Designing a minibinder against a methylated-DNA-[protein]-cysteine S-methyltransferase domain

The target is a methylated-DNA-[protein]-cysteine S-methyltransferase DNA binding domain-containing protein from Actinomycetota.

Target sequence: MASEGFFERVYEVVEQIPEGMVATYGQVALLAGRPRSARYVGYALHSNPRPGEIPCHRVVFADGHICEGFAFGGPDAQRELLLGEGVAFKDDMHVDLAACRWPAGL

Starting binder sequence: SEARRRAENEEFVAELEKNLQGMIEEPELREDFERVLPTFRKWAEEEKSELGKLILELLDRKEKKYKAIKKKLAQ

This is the structural model for those sequences.
Amino acid sequence: MASEGFFERVYEVVEQIPEGMVATYGQVALLAGRPRSARYVGYALHSNPRPGEIPCHRVVFADGHICEGFAFGGPDAQRELLLGEGVAFKDDMHVDLAACRWPAGL
Amino acid sequence: SEARRRAENEEFVAELEKNLQGMIEEPELREDFERVLPTFRKWAEEEKSELGKLILELLDRKEKKYKAIKKKLAQ
């Protein structure tokens, strides 16, 4: 388990984010064991081998901004998925982190 | 403007190069580079812009470096 590469640890962390909640890239990096590797979390999620099964749409920037380059249909697709799960938004591009942030690692 | 756009492209490519080089150099991330390469190449090809061309050139350079390191480690 602990001998897997970083990307696999990222996917395992992301799979634990509950429906209706979100995590930031930095939060995922911390939980995956490389707290300063948030950029590589982004690379891992962009390369997600099982979109939908690994819920990469639940990962957002520290200010709640959704990903403009979301690999699986762009920001509109990410927003639609999150809205369907009950995630609150402050505007079209920012989730309400105070309302929906996954508390793990905080 | 064109000068502003060029500067933004250069900053993006420089940051990407730093990050990809870090993946190649770190044993924990090195194998993950194999997953990143085809994904970013496809994205850069679809970009159809000067930025996409710069990224493709960068990816080619880093792929060559990665393959040389991997071949050496396999010996």

Every structure and outcome here is a computer prediction, and none has been measured.

1. Q: The binder's N19, in helix 1, hydrogen-bonds through its backbone to the target's Y40, and both hydrogen-bonds to and packs against the target's Y43. What follows from changing N to D at position 19?

A: The mutant comes out behind in the prediction, and the starting design remains the running best. No reliable pose emerges, so the new contacts are unknown. Aspartate is close to asparagine in shape, which suggests that its negative charge is the difficulty.

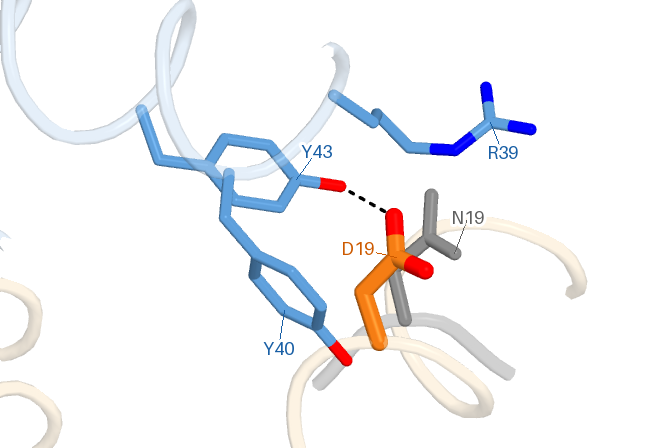
N to D at binder position 19, with the old side chain in gray, the new one in orange and the target's R39, Y40 and Y43 in blue. In every panel, a dashed line is a polar contact in that particular model; only those that persist from model to model count as bonds in the text.

2. Q: How does the starting design fare with N to I at position 19, beside the same two target tyrosines?

A: This mutant is inferior by the score and is set aside. It too cannot be placed with confidence. Isoleucine is branched and nonpolar, so with both substitutions in view, the site seems to prefer a side chain that is polar but uncharged.

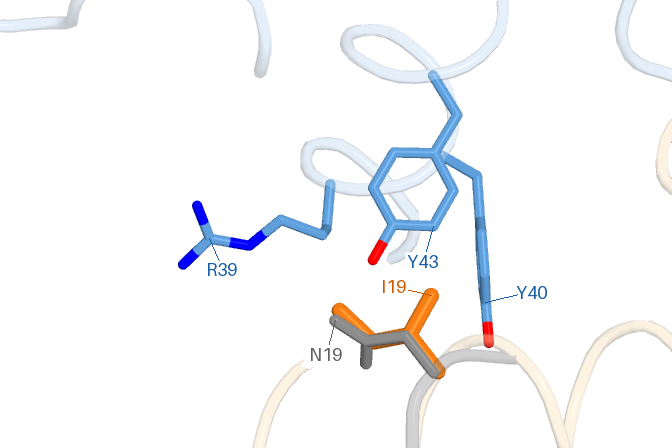
N to I at binder position 19, laid onto the earlier design's pose, with the target's R39, Y40 and Y43.

3. Q: The binder's L29, in helix 2, packs against the target's F6, R34 and Y40. What is the effect of L to D at position 29?

A: A weaker binder is expected, so leucine stays. The pose is too uncertain to read contacts from. Although aspartate could in principle pair with the target's R34, burying a charge beside two aromatic rings probably costs more than that would repay.

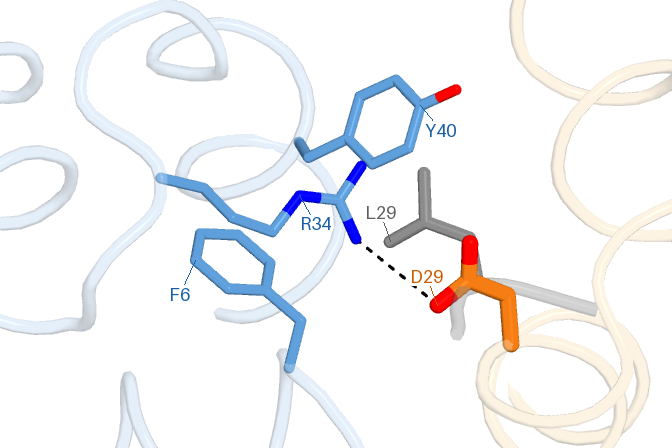
L to D at binder position 29, with the target's F6, R34 and Y40.

4. Q: In helix 2, the binder's R35 lies against the target's F7 and S47 and forms a salt bridge with the target's E8. What happens with R to Q at position 35?

A: The modelled interface improves, and this mutant becomes the running best. Q35 gives up the salt bridge, still packs against the target's F7, and hydrogen-bonds to the target's Y11 and the backbone of its S47. A shorter, neutral amide that can both donate and accept hydrogen bonds appears to suit this spot better than a long, charged side chain.

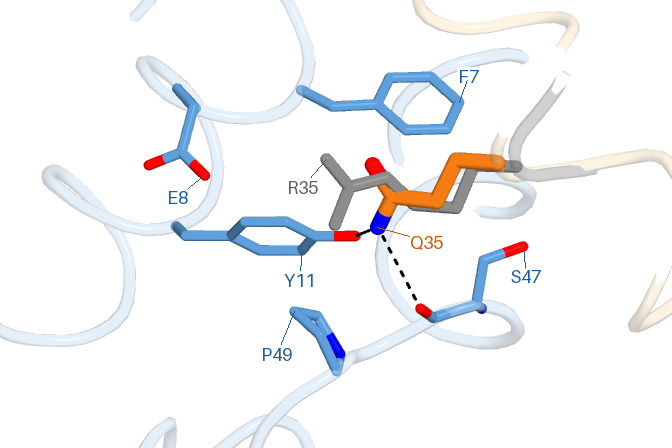
R to Q at binder position 35, with the target's F7, E8, Y11, S47 and P49.

5. Q: The binder's E47, in helix 2, has no lasting contact with the target. How does E to S at position 47 compare with the running best?

A: The two are about level in the prediction, and the substitution is not kept. Serine makes no lasting contact either, which is consistent with a position outside the interface.

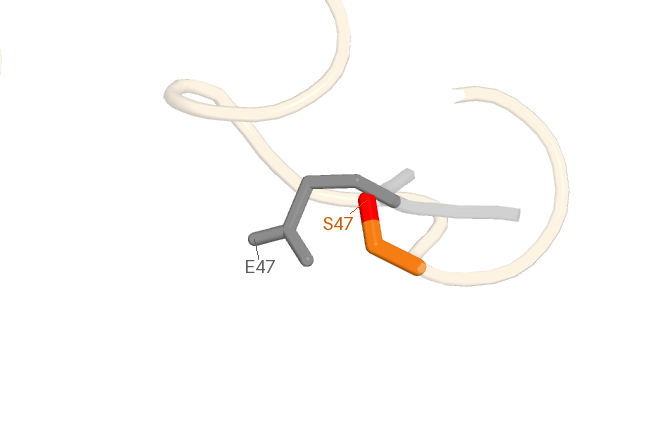
E to S at binder position 47, with no target residue near enough to be drawn.

6. Q: In the running best, the binder's T39 in helix 2 rests against the target's S47. What does T to S at position 39 do?

A: The mutant comes out far ahead in the prediction and is the new running best. S39 still touches the target's S47 and now hydrogen-bonds to both the backbone and the side chain of the target's H46. The binder's F40 and W43 also gain packing against that histidine. Removing threonine's methyl group probably lets the hydroxyl reach its partners and the helix settle more snugly.

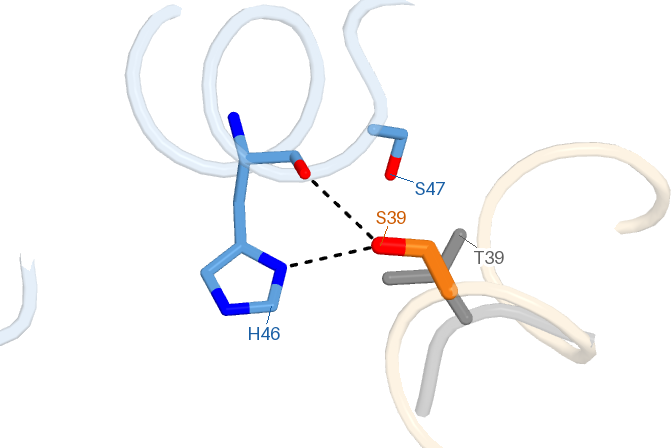
T to S at binder position 39, with the target's H46 and S47.

7. Q: In helix 1, the binder's E15 forms a salt bridge with the target's R39, while its N19 hydrogen-bonds to the target's Y40 and Y43. What comes of E to Q at position 15 together with N to D at position 19?

A: The modelled interface deteriorates sharply, and neither substitution is kept. Q15 only packs against the target's R39, and D19 takes over the salt bridge while keeping the hydrogen bonds to both tyrosines. Moving the charge along the helix may be unfavorable, but this mutant alone cannot show which substitution is responsible.

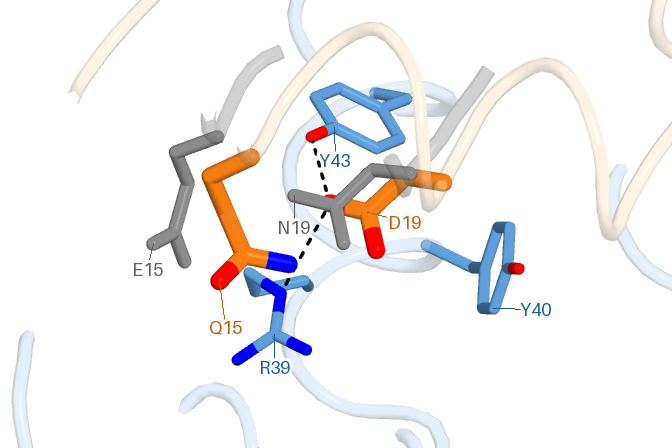
E to Q at binder position 15 and N to D at position 19, with the target's R39, Y40 and Y43.

8. Q: Suppose the running best keeps E15 and receives only N to D at position 19, next to the target's Y40 and Y43. What is the result?

A: It is expected to be a much weaker binder, so asparagine stays. D19 retains the tyrosine contacts and adds a salt bridge to the target's R39, so the contacts do not explain the loss. One possibility is the cost of stripping water from a carboxylate. This substitution is enough for a large setback without any change at position 15.

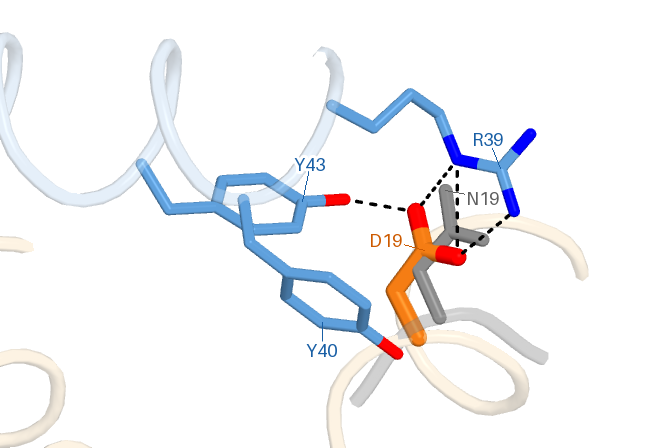
N to D at binder position 19, with the target's R39, Y40 and Y43.

9. Q: The binder's L16, in helix 1, only grazes the target's Y43. How does L to I at position 16 fare?

A: It falls behind the running best in the prediction and is dropped. I16 has just as little contact, but other residues shift. The binder's N19 gains a hydrogen bond to the target's R39, while its E15 loses the salt bridge there. The binder's E28 and W43 stop packing against the target's R34 and H46, respectively. Isoleucine branches close to the backbone and may disturb how the helices sit.

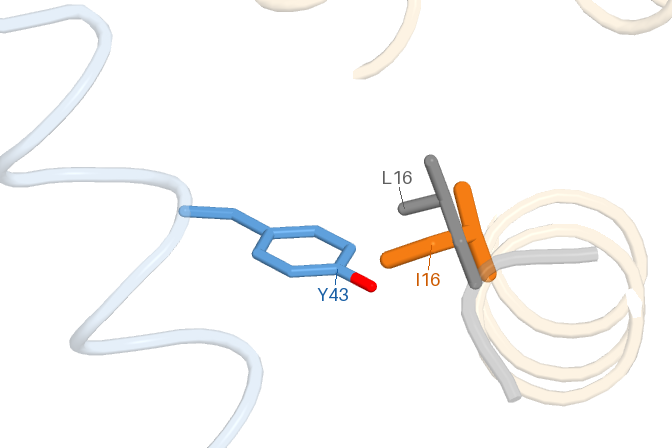
L to I at binder position 16, with the target's Y43.

10. Q: The running best now carries Q35 and S39, and its E47 still has no persistent target contact. What does E to S at position 47 do here?

A: The mutant is inferior by the score, and glutamate stays. The binder's S47 makes no persistent contact, and its N19 gains a hydrogen bond to the target's R39, neither of which accounts for the result. A substitution that is neutral in one design can carry a cost in another.

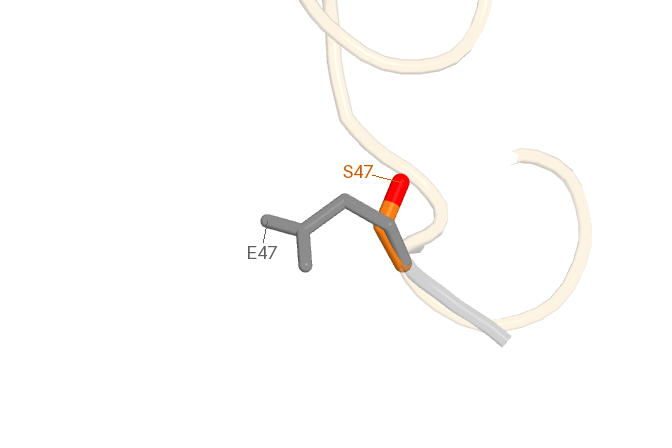
E to S at binder position 47, with no target residue close enough to appear.

11. Q: The binder's F40, in helix 2, packs against the target's Y43 and H46. What follows from F to L at position 40?

A: The prediction puts this mutant far behind, and it is not carried forward. L40 only brushes the target's H46, and the salt bridge from the binder's E15 to the target's R39 disappears. Leucine probably lacks the reach and flat face needed to lie against both rings.

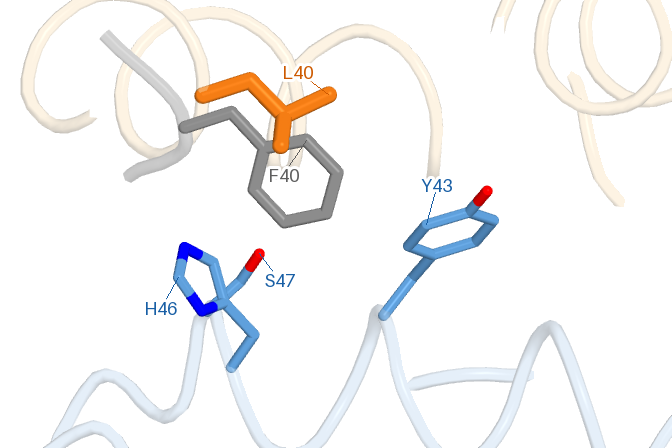
F to L at binder position 40, with the target's Y43, H46 and S47.

12. Q: In the loop after helix 1, the binder's E26 and E28 both form salt bridges with the target's R34. E28 also packs against that arginine and pairs with the target's R9. What happens with E to D at both positions 26 and 28?

A: The mutant is expected to be a stronger binder and becomes the running best. The salt bridges all survive, and D28 trades the packing for a backbone-to-backbone hydrogen bond with the target's F6. Shorter acids may draw the loop closer while preserving its charge, though neither substitution can be credited separately.

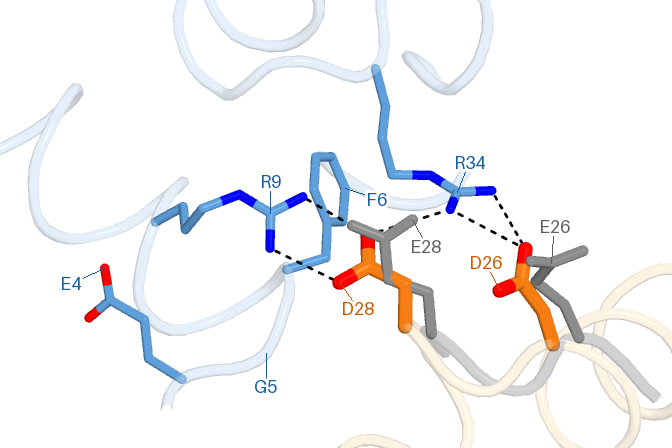
E to D at binder positions 26 and 28, with the target's E4, G5, F6, R9 and R34.

13. Q: With the two loop aspartates in place, the binder's F40 still lies against the target's Y43 and H46. How does F to L at position 40 fare in this setting?

A: The modelled interface deteriorates, so phenylalanine stays. L40 again has little contact with the target's H46. The binder's V36 picks up packing on the target's Y43 as its M23 loses it, and the binder's N19 swaps packing on the target's Y40 for a hydrogen bond to the target's R39. These adjustments apparently cannot replace the aromatic ring.

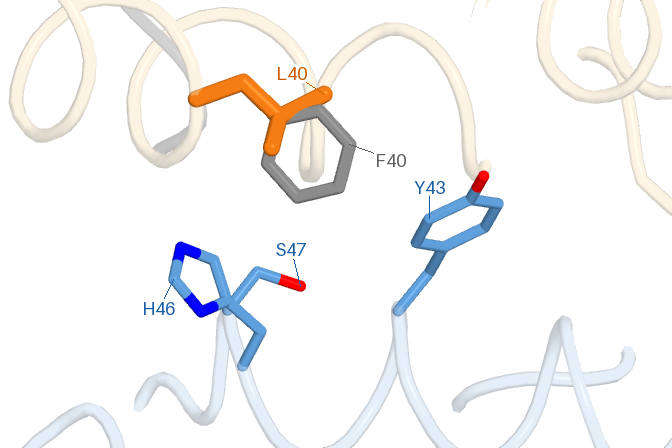
F to L at binder position 40 in the design with loop aspartates, with the target's Y43, H46 and S47.

14. Q: The binder's S39 hydrogen-bonds to the backbone and side chain of the target's H46 and touches the target's S47. What is the effect of S to R at position 39?

A: By the score, the mutant is inferior, and serine is retained. The arginine still packs against the target's S47 and reaches the backbone of its N48, but the hydrogen bonds to the histidine are gone. As with threonine, a side chain larger than serine seems unable to make them.

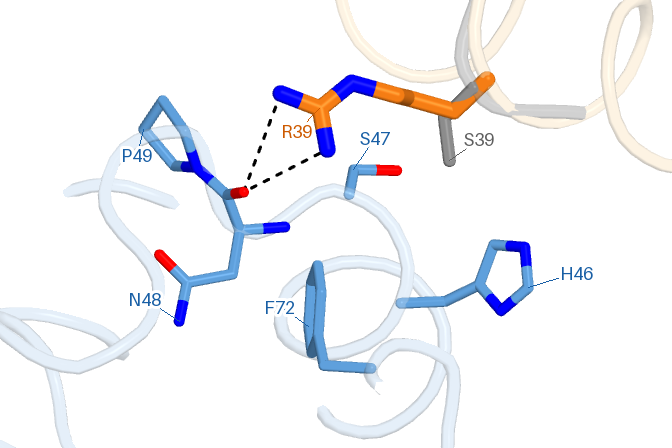
S to R at binder position 39, with the target's H46, S47, N48, P49 and F72.

15. Q: The binder's N19 packs against the target's R39, Y40 and Y43 and hydrogen-bonds to both tyrosines. Its D32, in helix 2, hydrogen-bonds to the backbone of the target's F6 and F7 and packs against F7. What comes of N to D at position 19 with D to G at position 32?

A: A weaker binder is predicted, and the running best stands. D19 forms a salt bridge with the target's R39 but packs only against Y43, while G32 hardly reaches the target's F7. The binder's D28 gains contacts with the target's F6. Meanwhile, the binder's M23 loses the target's F7, and its Q35 and S39 lose their hydrogen bonds to the target's backbone. Earlier mutants make D19 a likely contributor, but the effects are not separated here.

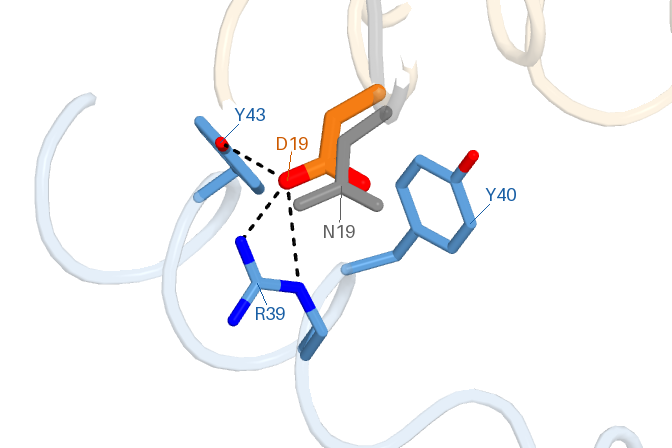
N to D at binder position 19, with the target's R39, Y40 and Y43.

16. Q: The binder's D32 holds the backbone of the target's F6 and F7, and its W43, in helix 2, packs against the target's H46. What happens with D to G at position 32 and W to K at position 43?

A: The predicted binding is about unchanged, and the running best is kept. G32 and K43 only skim the target's F7 and H46, respectively, and the binder's Q35 loses its bond to the backbone of the target's S47. The binder's D28 gains packing and another hydrogen bond with the target's F6, which may compensate. Neither original side chain looks indispensable, at least when both change together.

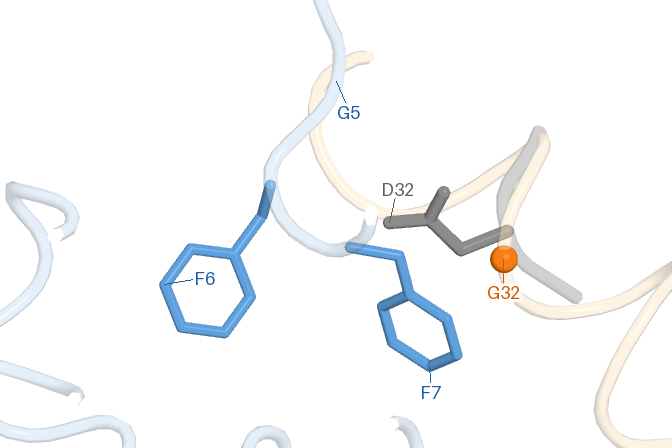
D to G at binder position 32, with the target's G5, F6 and F7.

17. Q: The binder's D32 contacts the target's F6 and F7, and its S39 contacts the target's H46 and S47. How does D to R at position 32 fare alongside S to T at position 39?

A: The mutant comes out behind in the prediction and is not kept. The binder adopts a different pose, with R32 hydrogen-bonding to the backbone of the target's N48 and packing against its F72, and T39 making no lasting contact. Both the charge reversal and the restored methyl group could plausibly unsettle the original arrangement.

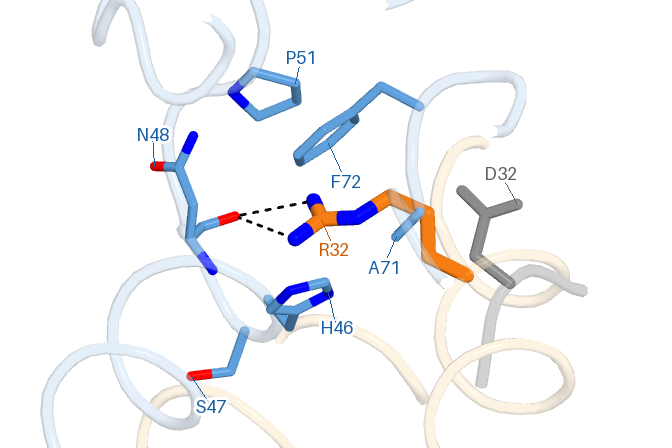
D to R at binder position 32, with the old binder laid onto the new pose and the target's H46, S47, N48, P51, A71 and F72 drawn.

The best design overall is mutant 12, which carries R to Q at position 35, T to S at position 39, and E to D at positions 26 and 28. It comes out far ahead of the starting design in the prediction, and its interface is modelled with confidence.

Final binder sequence: SEARRRAENEEFVAELEKNLQGMIEDPDLREDFEQVLPSFRKWAEEEKSELGKLILELLDRKEKKYKAIKKKLAQ

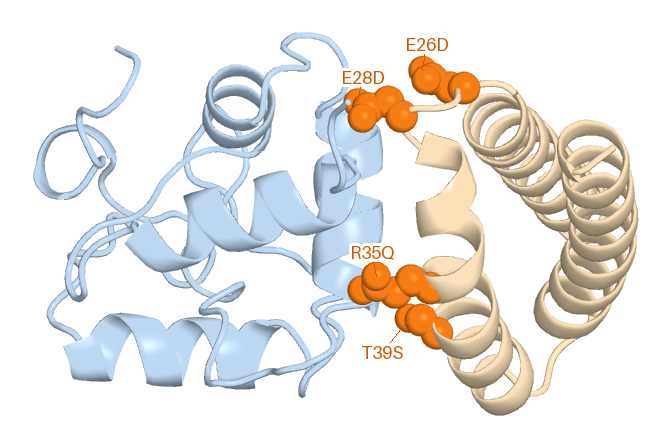
The whole final complex, with the target in pale blue, the binder in pale orange and the side chains that differ from the start as orange spheres.

Against this target, the predictions favor a nonpolar center, with the binder's M23, L29 and V36 covering the target's F6, F7, Y40 and Y43, and an aromatic ring at binder position 40 against the target's Y43 and H46. Around that center they favor neutral polar side chains on the binder: asparagine at 19 by the target's Y40 and Y43, glutamine at 35 for its Y11 and S47, and a small serine at 39 for its H46. Short acids at binder positions 26 and 28 suit the target's R9 and R34. The binder's D32 and W43 add contacts but appear more replaceable.

The predictions disfavor aspartate at binder positions 19 and 29, isoleucine at 16 and 19, threonine or arginine at 39, and leucine at 40. An extra salt bridge is no guarantee of a better modelled interface, and even a residue with no lasting target contact, such as the binder's E47, is not always free to change.